# Side-chain swaps in a minibinder against an anti-sigma factor antagonist

Target, an anti-sigma factor antagonist from Chloroflexota: MITLKHYPVSEKSAVVVMGGQLDADGCRQIELPLWEIIQQYPGSQLVIDLTYVNYLSSFAVGFLVEACGTVMQYGGKMSISNPQPHVYETLYLNGADMVIPIYESYKAALADGQYS

Starting binder, 93 residues: DDDDNVEVVDDGGVKTIKVRFAKVGVVLIVRLPDDSPLSRLLAIIVKKQGKRIIRNGAKPRDVLIFLDFLSYVAERHPNIPVDVKGDPEKLLQ

In silico complex, binder last:
Amino acid sequence: MITLKHYPVSEKSAVVVMGGQLDADGCRQIELPLWEIIQQYPGSQLVIDLTYVNYLSSFAVGFLVEACGTVMQYGGKMSISNPQPHVYETLYLNGADMVIPIYESYKAALADGQYS
Amino acid sequence: DDDDNVEVVDDGGVKTIKVRFAKVGVVLIVRLPDDSPLSRLLAIIVKKQGKRIIRNGAKPRDVLIFLDFLSYVAERHPNIPVDVKGDPEKLLQ
């Protein structure tokens, strides 16, 4: 089962928490809700917290890169927090770490971010 | 040529990135038609991850994982052509 929740931190920052199995089917289930969340935080820092994601497919890495591009299109910045080691490995093997900052916690990501 | 490499051609804002995984007989060609945020992210990823895969020995599984990521892009963004030459399915042996 895939889950998606979001928590505003300030007017210009929020944490988006994903949970479960993030594969092609999981991405399709949360795509519309995720785009709606991104639109709620224009010009904002969005931290995608992967604490509760237990699986990430290579196809789903493309989904996250697209999400990053969408956040940028609305003037914001996206980062990732707290992937489990095997989830981080999938991000690394597909090169997402080259363009999406990855932090050990959402608090670290928020501390490194900038206010717009 | 039998060498692995990454070549980038920028022609009038259209960026073509060619990644040759010669050791496994696969050539990846990605054409980025604009400067959209997604296109800029993909340009960095294809160039730098292509080089990293090559630096790590261009292992068949690493190549396949990367091609699977790009299949998402191709499915959702037909204006970003992803062309794969060779037979990547043979890498599953």
């Amino acid at each position: 089962m895939i889950t998606l929740k979001h928590y505003p931190v300030s007017e210009k920052s929020a944490v988006v928490v994903m949970g479960g199995q993030l594969d092609a089917d999981g991405c399709r289930q949360i795509e519309l809700p995720l785009w709606e969340i991104i639109q709620q935080y224009p010009g904002s820092q969005l931290v995608i917290d992967l604490t509760y994601v237990n699986y990430l497919s290579s196809f789903a890495v493309g989904f996250l890169v697209e999400a990053c591009g969408t956040v940028m299109q609305y003037g914001g910045k996206m980062s990732i927090s707290n992937p489990q080691p095997h989830v981080y490995e999938t991000l690394y093997l597909n090169g997402a770490d080259m363009v999406i900052p990855i932090y050990e916690s959402y608090k670290a990501a928020l501390a490194d971010g900038q206010y717009s | 040529d039998d060498d692995d490499n990454v070549e980038v051609v920028d022609d009038g804002g259209v960026k073509t990135i060619k990644v040759r995984f010669a050791k496994v007989g696969v050539v990846l060609i990605v054409r980025l038609p604009d400067d959209s945020p997604l296109s800029r992210l993909l340009a960095i990823i294809v160039k730098k991850q292509g080089k990293r895969i090559i630096r790590n020995g261009a292992k068949p599984r690493d190549v396949l994982i990367f091609l699977d990521f790009l299949s998402y892009v191709a499915e959702r963004h037909p204006n970003i052509p992803v062309d794969v030459k060779g037979d990547p399915e043979k890498l599953l042996q």

The site is mostly helical. The binder's first helix lies against target Val65, Cys68, Met72, Met98 and Val99. Its second helix covers target Ser58 to Glu66 and reaches Leu93 and Asn94. All structures and binding outcomes here are computed, and none is measured. Each mutant is compared with the working design, the best so far, which is initially the starting binder.

## 1. L41I

Binder Leu41, in the first helix, packs against target Val65, Cys68, Met72 and Val99. With isoleucine, predicted affinity is essentially unchanged, and leucine stays. Ile41 keeps the same partners, suggesting that this greasy patch accepts either branching pattern.

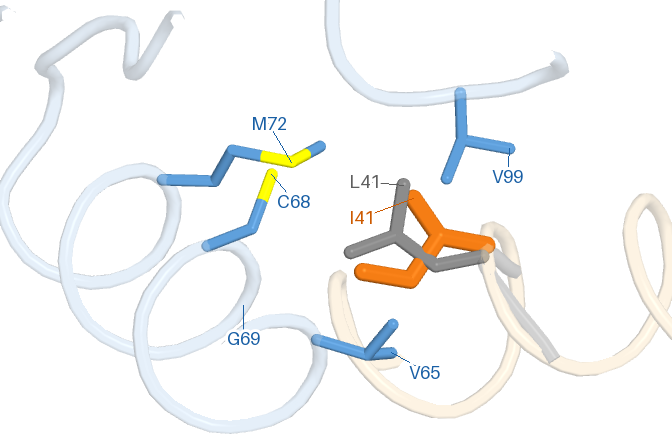
L41I near target Val65, Cys68, Met72 and Val99, with the old side chain gray, the new one orange and target residues blue. Each close-up shows one of several predicted models, with close polar atoms joined by dashes; only those that persist from model to model count as bonds in the text.

## 2. R52L

Binder Arg52, in the first helix, forms a salt bridge with target Asp97, hydrogen-bonds to the Tyr92 backbone and rests on Tyr92 and Met98. The swap is predicted to be severely damaging and is dropped. No reliable bound arrangement emerges. Leucine may be too hydrophobic for this partly polar spot.

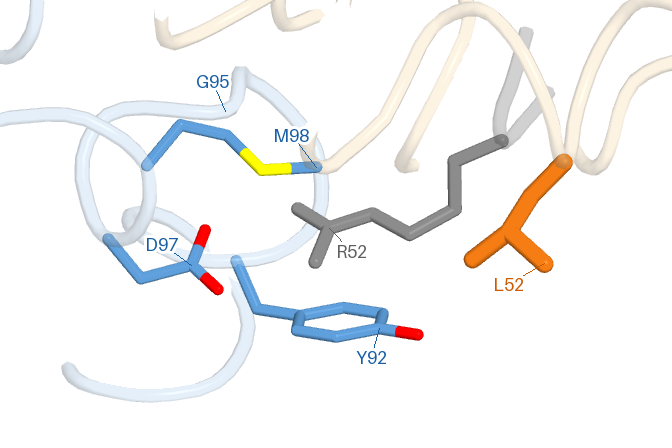
R52L, overlaid on the earlier design's pose, near target Tyr92, Asp97 and Met98.

## 3. L41F

An aromatic ring replaces binder Leu41 against target Val65, Cys68, Met72 and Val99. Predicted binding is weaker, so leucine remains. Phe41 trades target Val65 for Gly69. The first helix gains contacts with target Met98 and Tyr92, while the second loses some with Ser58, Gly62 and Phe63. In this background, the ring may shift how the binder sits.

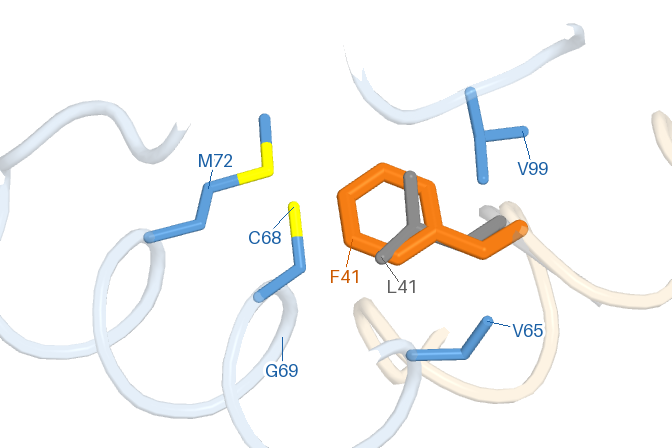
L41F near target Val65, Cys68, Gly69, Met72 and Val99.

## 4. R52M

Methionine replaces binder Arg52, the partner of target Tyr92, Asp97 and Met98. The mutant comes out far behind in the prediction and is discarded. Met52 still touches target Tyr92 and Met98 but makes neither the salt bridge nor the hydrogen bond, and other binder contacts with Asn94 and Ser58 disappear. Nonpolar packing seems a poor substitute for a charged side chain here.

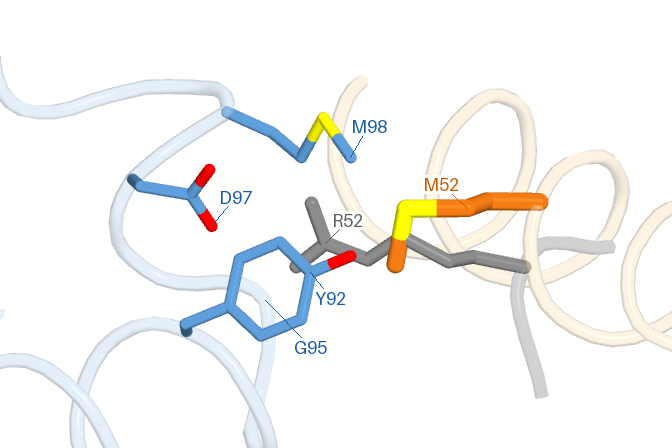
R52M near target Tyr92, Asp97 and Met98.

## 5. D68E

Binder Asp68, in the second helix, touches target Ser58. With the longer glutamate, predicted affinity is higher, and this mutant becomes the working design.

Glu68 itself has no persistent target contact. Binder Leu38 gains target Glu66, and binder Gln49 bonds to the target Tyr92 backbone. Binder Tyr72 picks up target Ser58 but loses Gly62, Phe63 and its bond to Glu66. These mixed changes do not clearly explain the gain, though glutamate's greater helix propensity may contribute.

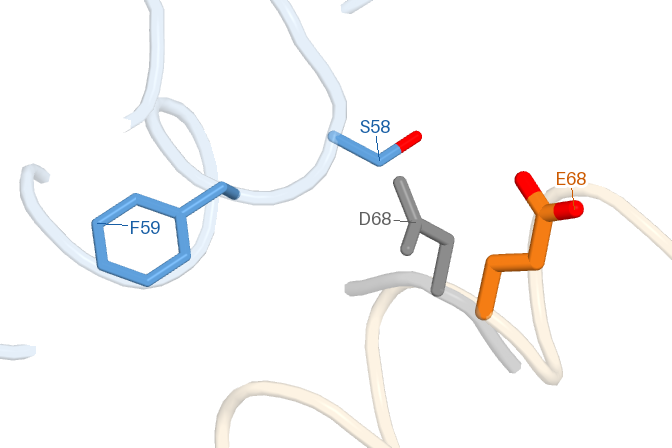
D68E near target Ser58 and Phe59.

## 6. K48N/Q49N/V73F/N79D

In the binder's first helix, Lys48 touches target Met98, while Gln49 bonds to the backbone of target Tyr92 and Leu93 and packs against Asn94 and Gly95. Binder Val73, in the second helix, grazes target Gly62, and the binder's loop residue Asn79 has no lasting contact. The combination is predicted to be advantageous, and all four swaps enter the working design.

Asn48 keeps target Met98. Asn49 loses the Tyr92 bond, retains its other contacts and adds Met98. Phe73 covers target Gly62 and Val65, while Asp79 stays out of contact. Binder Glu68 now meets target Ser58 and Phe59, although binder Arg76 stops packing against Phe59 and Glu66. The new ring plausibly fills space over the target's glycine, but no swap can be credited individually.

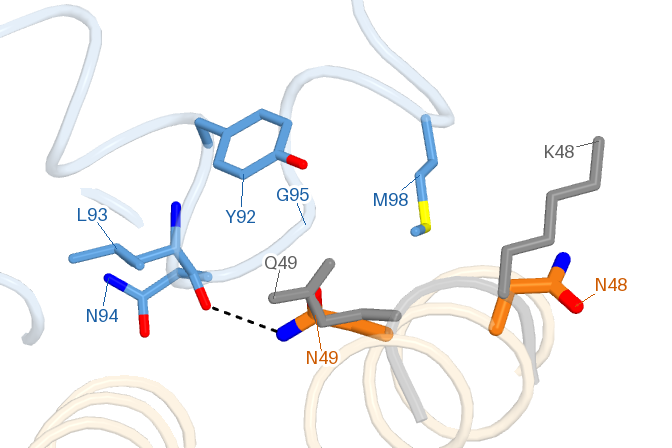
Q49N and K48N near target Tyr92, Leu93, Asn94, Gly95 and Met98.

## 7. I65L/F66R/F69Y/F73H

All four positions lie in the binder's second helix. Ile65 touches target Leu93, Phe66 touches Asn94, Phe69 spans Ser58, Val61, Gly62, Val65 and Asn94, and Phe73 covers Gly62 and Val65. Predicted binding is much weaker, and the set is rejected.

Leu65 and Arg66 keep their partners and add hydrogen bonds to target Ser58 and Asn94, respectively. However, Tyr69 and His73 both lose target Val65, and Tyr69 also loses Ser58. The new bonds may not repay the lost hydrophobic packing.

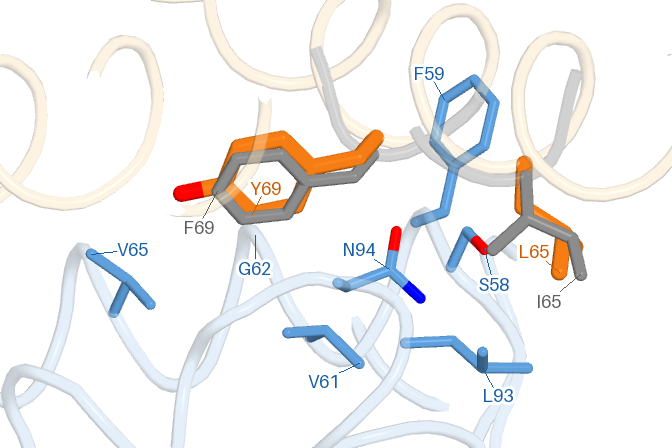
F69Y and I65L near target Ser58, Val61, Gly62, Val65, Leu93 and Asn94.

## 8. D62T

Binder Asp62, in the second helix, only brushes target Leu93. Threonine is predicted to be tolerated, without an advantage, and is not kept. Its contact is equally marginal, so the position probably contributes little.

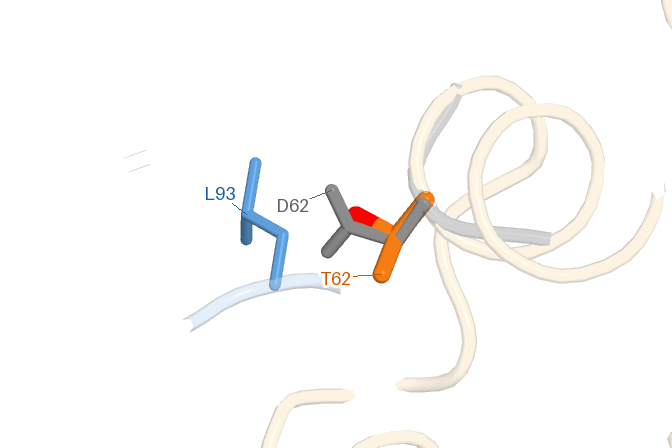
D62T near target Leu93.

## 9. L38I

Binder Leu38, in the first helix, lies against target Val65 and Glu66. The mutant is about level by the score, and leucine stays. Ile38 keeps only Glu66, perhaps affordably because other binder residues still cover target Val65.

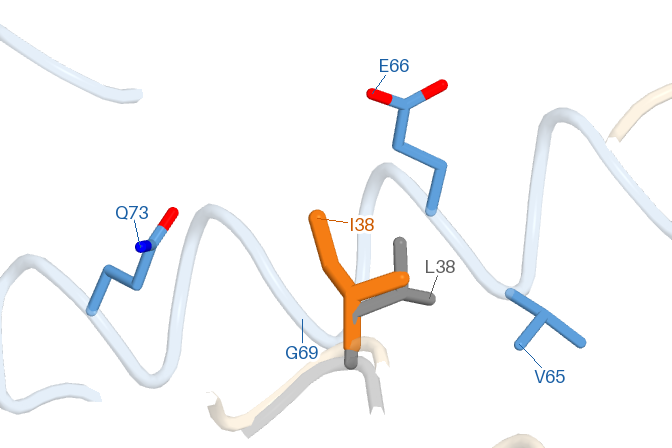
L38I near target Val65 and Glu66.

## 10. D62N

An amide replaces the acid of binder Asp62, at the fringe of target Leu93. Predicted affinity hardly moves, and the working design stands. Asn62 also just skims Leu93, so the negative charge appears dispensable.

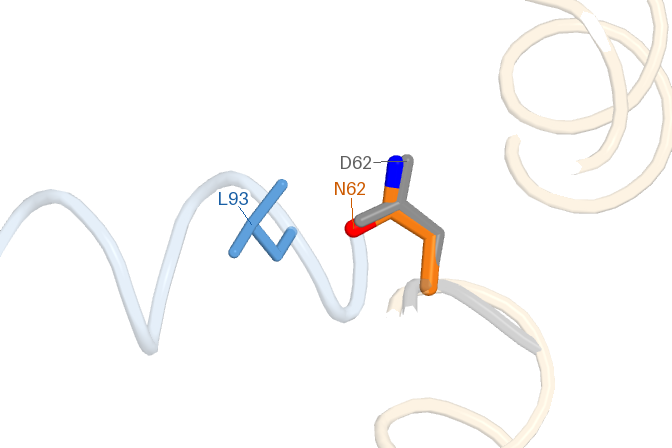
D62N near target Leu93.

## 11. L41F

This swap returns in the updated background, where binder Leu41 still touches target Val65, Cys68, Met72 and Val99. It comes out about even in the prediction and is not adopted. Phe41 again trades target Val65 for Gly69, but without the earlier losses elsewhere. Its cost apparently depends on the surrounding sequence.

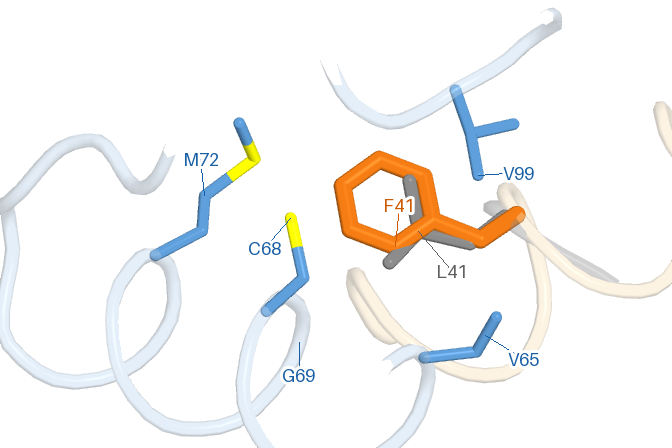
L41F near target Val65, Cys68, Gly69, Met72 and Val99.

## 12. N48Y/E68I/Y72L/R76E

Binder Asn48 touches target Met98, and binder Glu68 touches Ser58 and Phe59. In the second helix, binder Tyr72 packs against target Phe59, Gly62, Phe63 and Glu66 and hydrogen-bonds to the last, while binder Arg76 pairs with target Glu31. Predicted affinity is far lower, and the mutant is set aside.

The complex cannot be modelled with confidence. Losing the tyrosine and placing an acid near target Glu31 and Glu66 are plausible causes, though neither is tested alone.

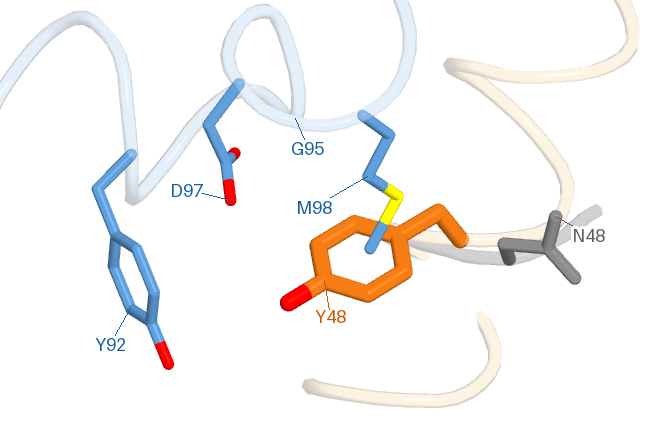
N48Y, overlaid on the earlier design's pose, near target Tyr92, Asp97 and Met98.

## 13. I44F/R52F/D62T/Y72N

Binder Ile44, in the first helix, touches target Val99. Binder Arg52 engages target Tyr92, Asp97 and Met98, binder Asp62 grazes Leu93, and binder Tyr72 spans Phe59, Gly62, Phe63 and Glu66. The mutant is greatly inferior by the score and is dropped.

Its placement on the target is uncertain. D62T alone is neutral in the prediction, so suspicion falls on the other swaps, including another hydrophobic residue at 52 and the missing ring at 72.

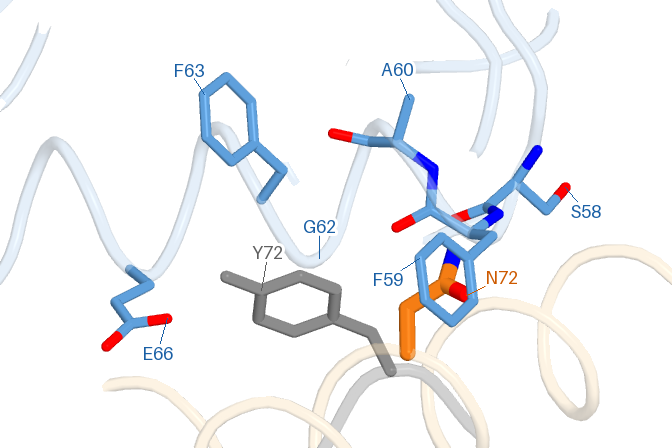
Y72N, overlaid on the earlier design's pose, near target Phe59, Gly62, Phe63 and Glu66.

## 14. L38K/R52V/F73T/R76E

Binder Leu38 and Phe73 both touch target Val65, also reaching Glu66 and Gly62, respectively. Binder Arg52 and Arg76 form salt bridges with target Asp97 and Glu31. The set is predicted to be highly damaging and is not retained. No dependable binding geometry is found, possibly because nonpolar cover and charge pairing are removed together.

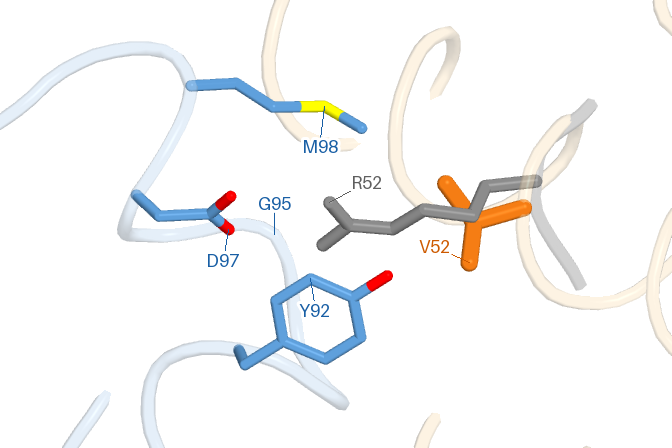
R52V, overlaid on the earlier design's pose, near target Tyr92, Asp97 and Met98.

## 15. N48E/F66Y/F69V/Y72W

Binder Asn48 touches target Met98, and binder Phe66 touches Asn94. The rings of binder Phe69 and Tyr72 cover much of target Ser58 to Glu66. This mutant falls far behind in the prediction, leaving the working design unchanged.

Glu48 keeps target Met98, but Tyr66 loses steady contact and Val69 reaches only Asn94. Trp72 keeps target Phe59, Gly62 and Phe63 but loses Glu66. Shrinking residue 69 probably leaves a gap, although the other swaps may share the cost.

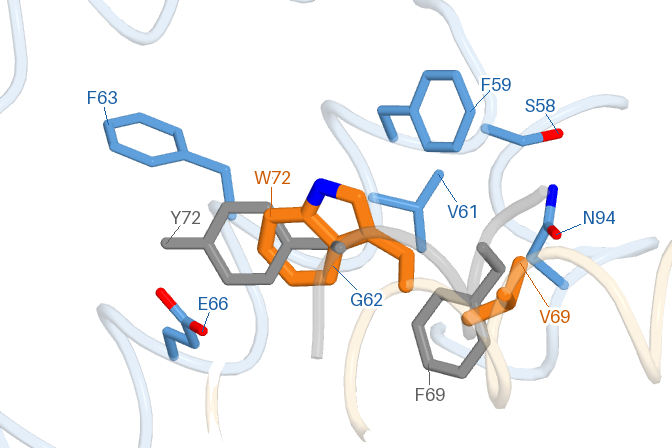
Y72W and F69V near target Ser58, Phe59, Val61, Gly62, Phe63, Glu66 and Asn94.

## 16. R52E

This swap reverses the charge of binder Arg52, which pairs with target Asp97 and contacts Tyr92 and Met98. Predicted binding is about the same, and arginine stays.

Glu52 merely skims target Tyr92, and binder Ile45 loses target Gly95. The salt bridge is therefore apparently not essential in this background, and the contacts do not explain the tolerance. The position may prefer a hydrophilic residue, although the leucine and methionine mutants have an earlier background.

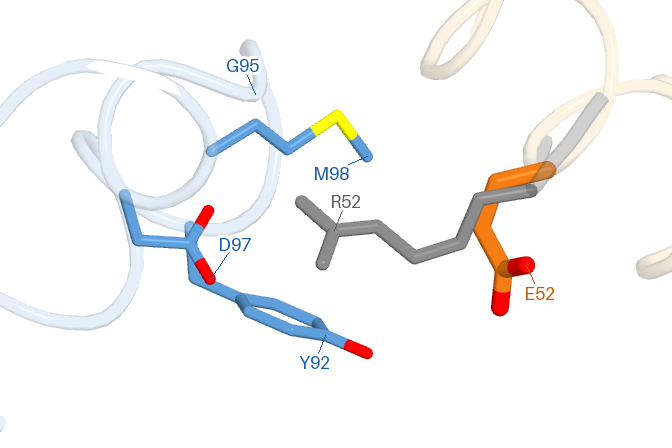
R52E near target Tyr92, Asp97 and Met98.

## 17. I44T

Binder Ile44 rests against target Val99. The smaller, more polar threonine is predicted to be tolerated but brings no gain and is not kept. Thr44 preserves the contact, suggesting that a small branched side chain suffices.

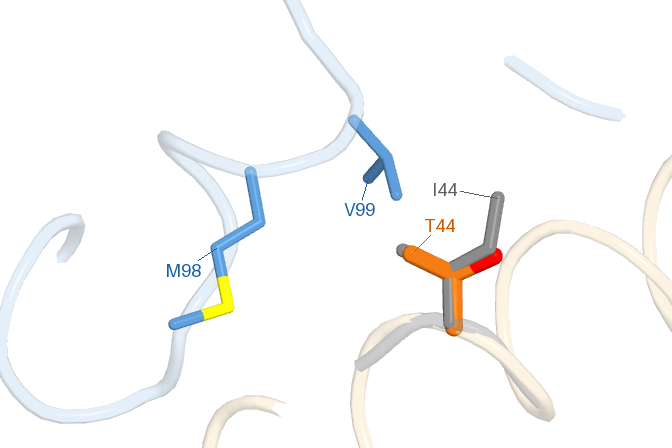
I44T near target Met98 and Val99.

## 18. S71V

Binder Ser71, in the second helix, lightly touches target Phe59. With valine, predicted affinity is lower, so serine stays. Val71 packs against Phe59, and binder Arg76 gains a salt bridge with target Glu66. However, binder Leu38, Asn49 and Glu68 lose target Glu66, Asn94 and Ser58, respectively. The added bulk may nudge the binder out of position.

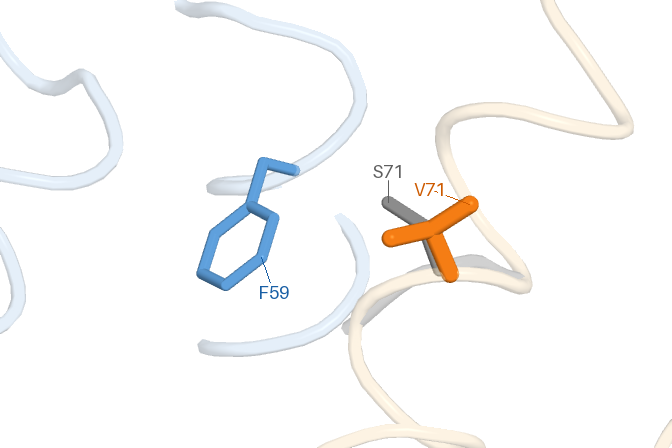
S71V near target Phe59.

## Final design and preferences of the site

The best design overall is mutant 6, which carries K48N/Q49N/D68E/V73F/N79D. It comes out ahead of the starting binder in the prediction, with a confidently modelled interface.

Final sequence: DDDDNVEVVDDGGVKTIKVRFAKVGVVLIVRLPDDSPLSRLLAIIVKNNGKRIIRNGAKPRDVLIFLEFLSYFAERHPDIPVDVKGDPEKLLQ

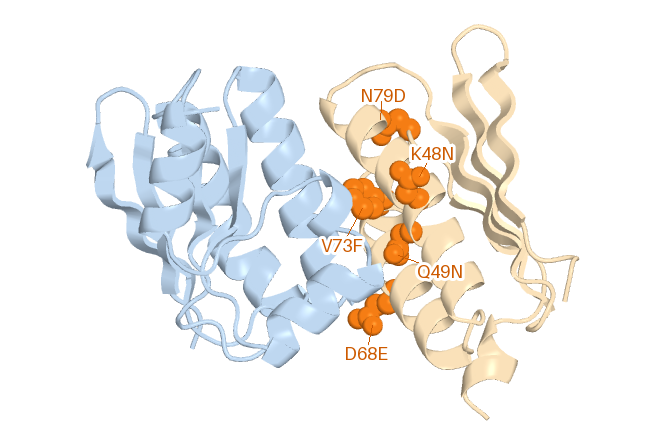
The final complex, with the target pale blue, the binder pale orange and side chains that differ from the start as orange spheres.

On the binder's first helix, the predictions favor aliphatic side chains at 38, 41 and 45 against the target's Val65, Met72 and Val99 patch. Isoleucine serves at 38 or 41, whereas phenylalanine at 41 is neutral at best. Binder Asn49 supplies a hydrogen bond to the target Leu93 backbone. At binder position 52, arginine is favored and glutamate tolerated, while hydrophobic residues are best avoided. Position 44 accepts threonine.

On the second helix, the predictions favor glutamate over aspartate at 68 and serine over valine at 71, with latitude at 62. They also favor keeping binder Phe69 and Phe73 over target Gly62 and Val65, Tyr72 against target Phe59 and Glu66, and Arg76 opposite target Glu31. Shrinking these rings, making the phenylalanines more polar or reversing the charge at 76 accompanies large predicted losses, though that evidence comes entirely from combined swaps.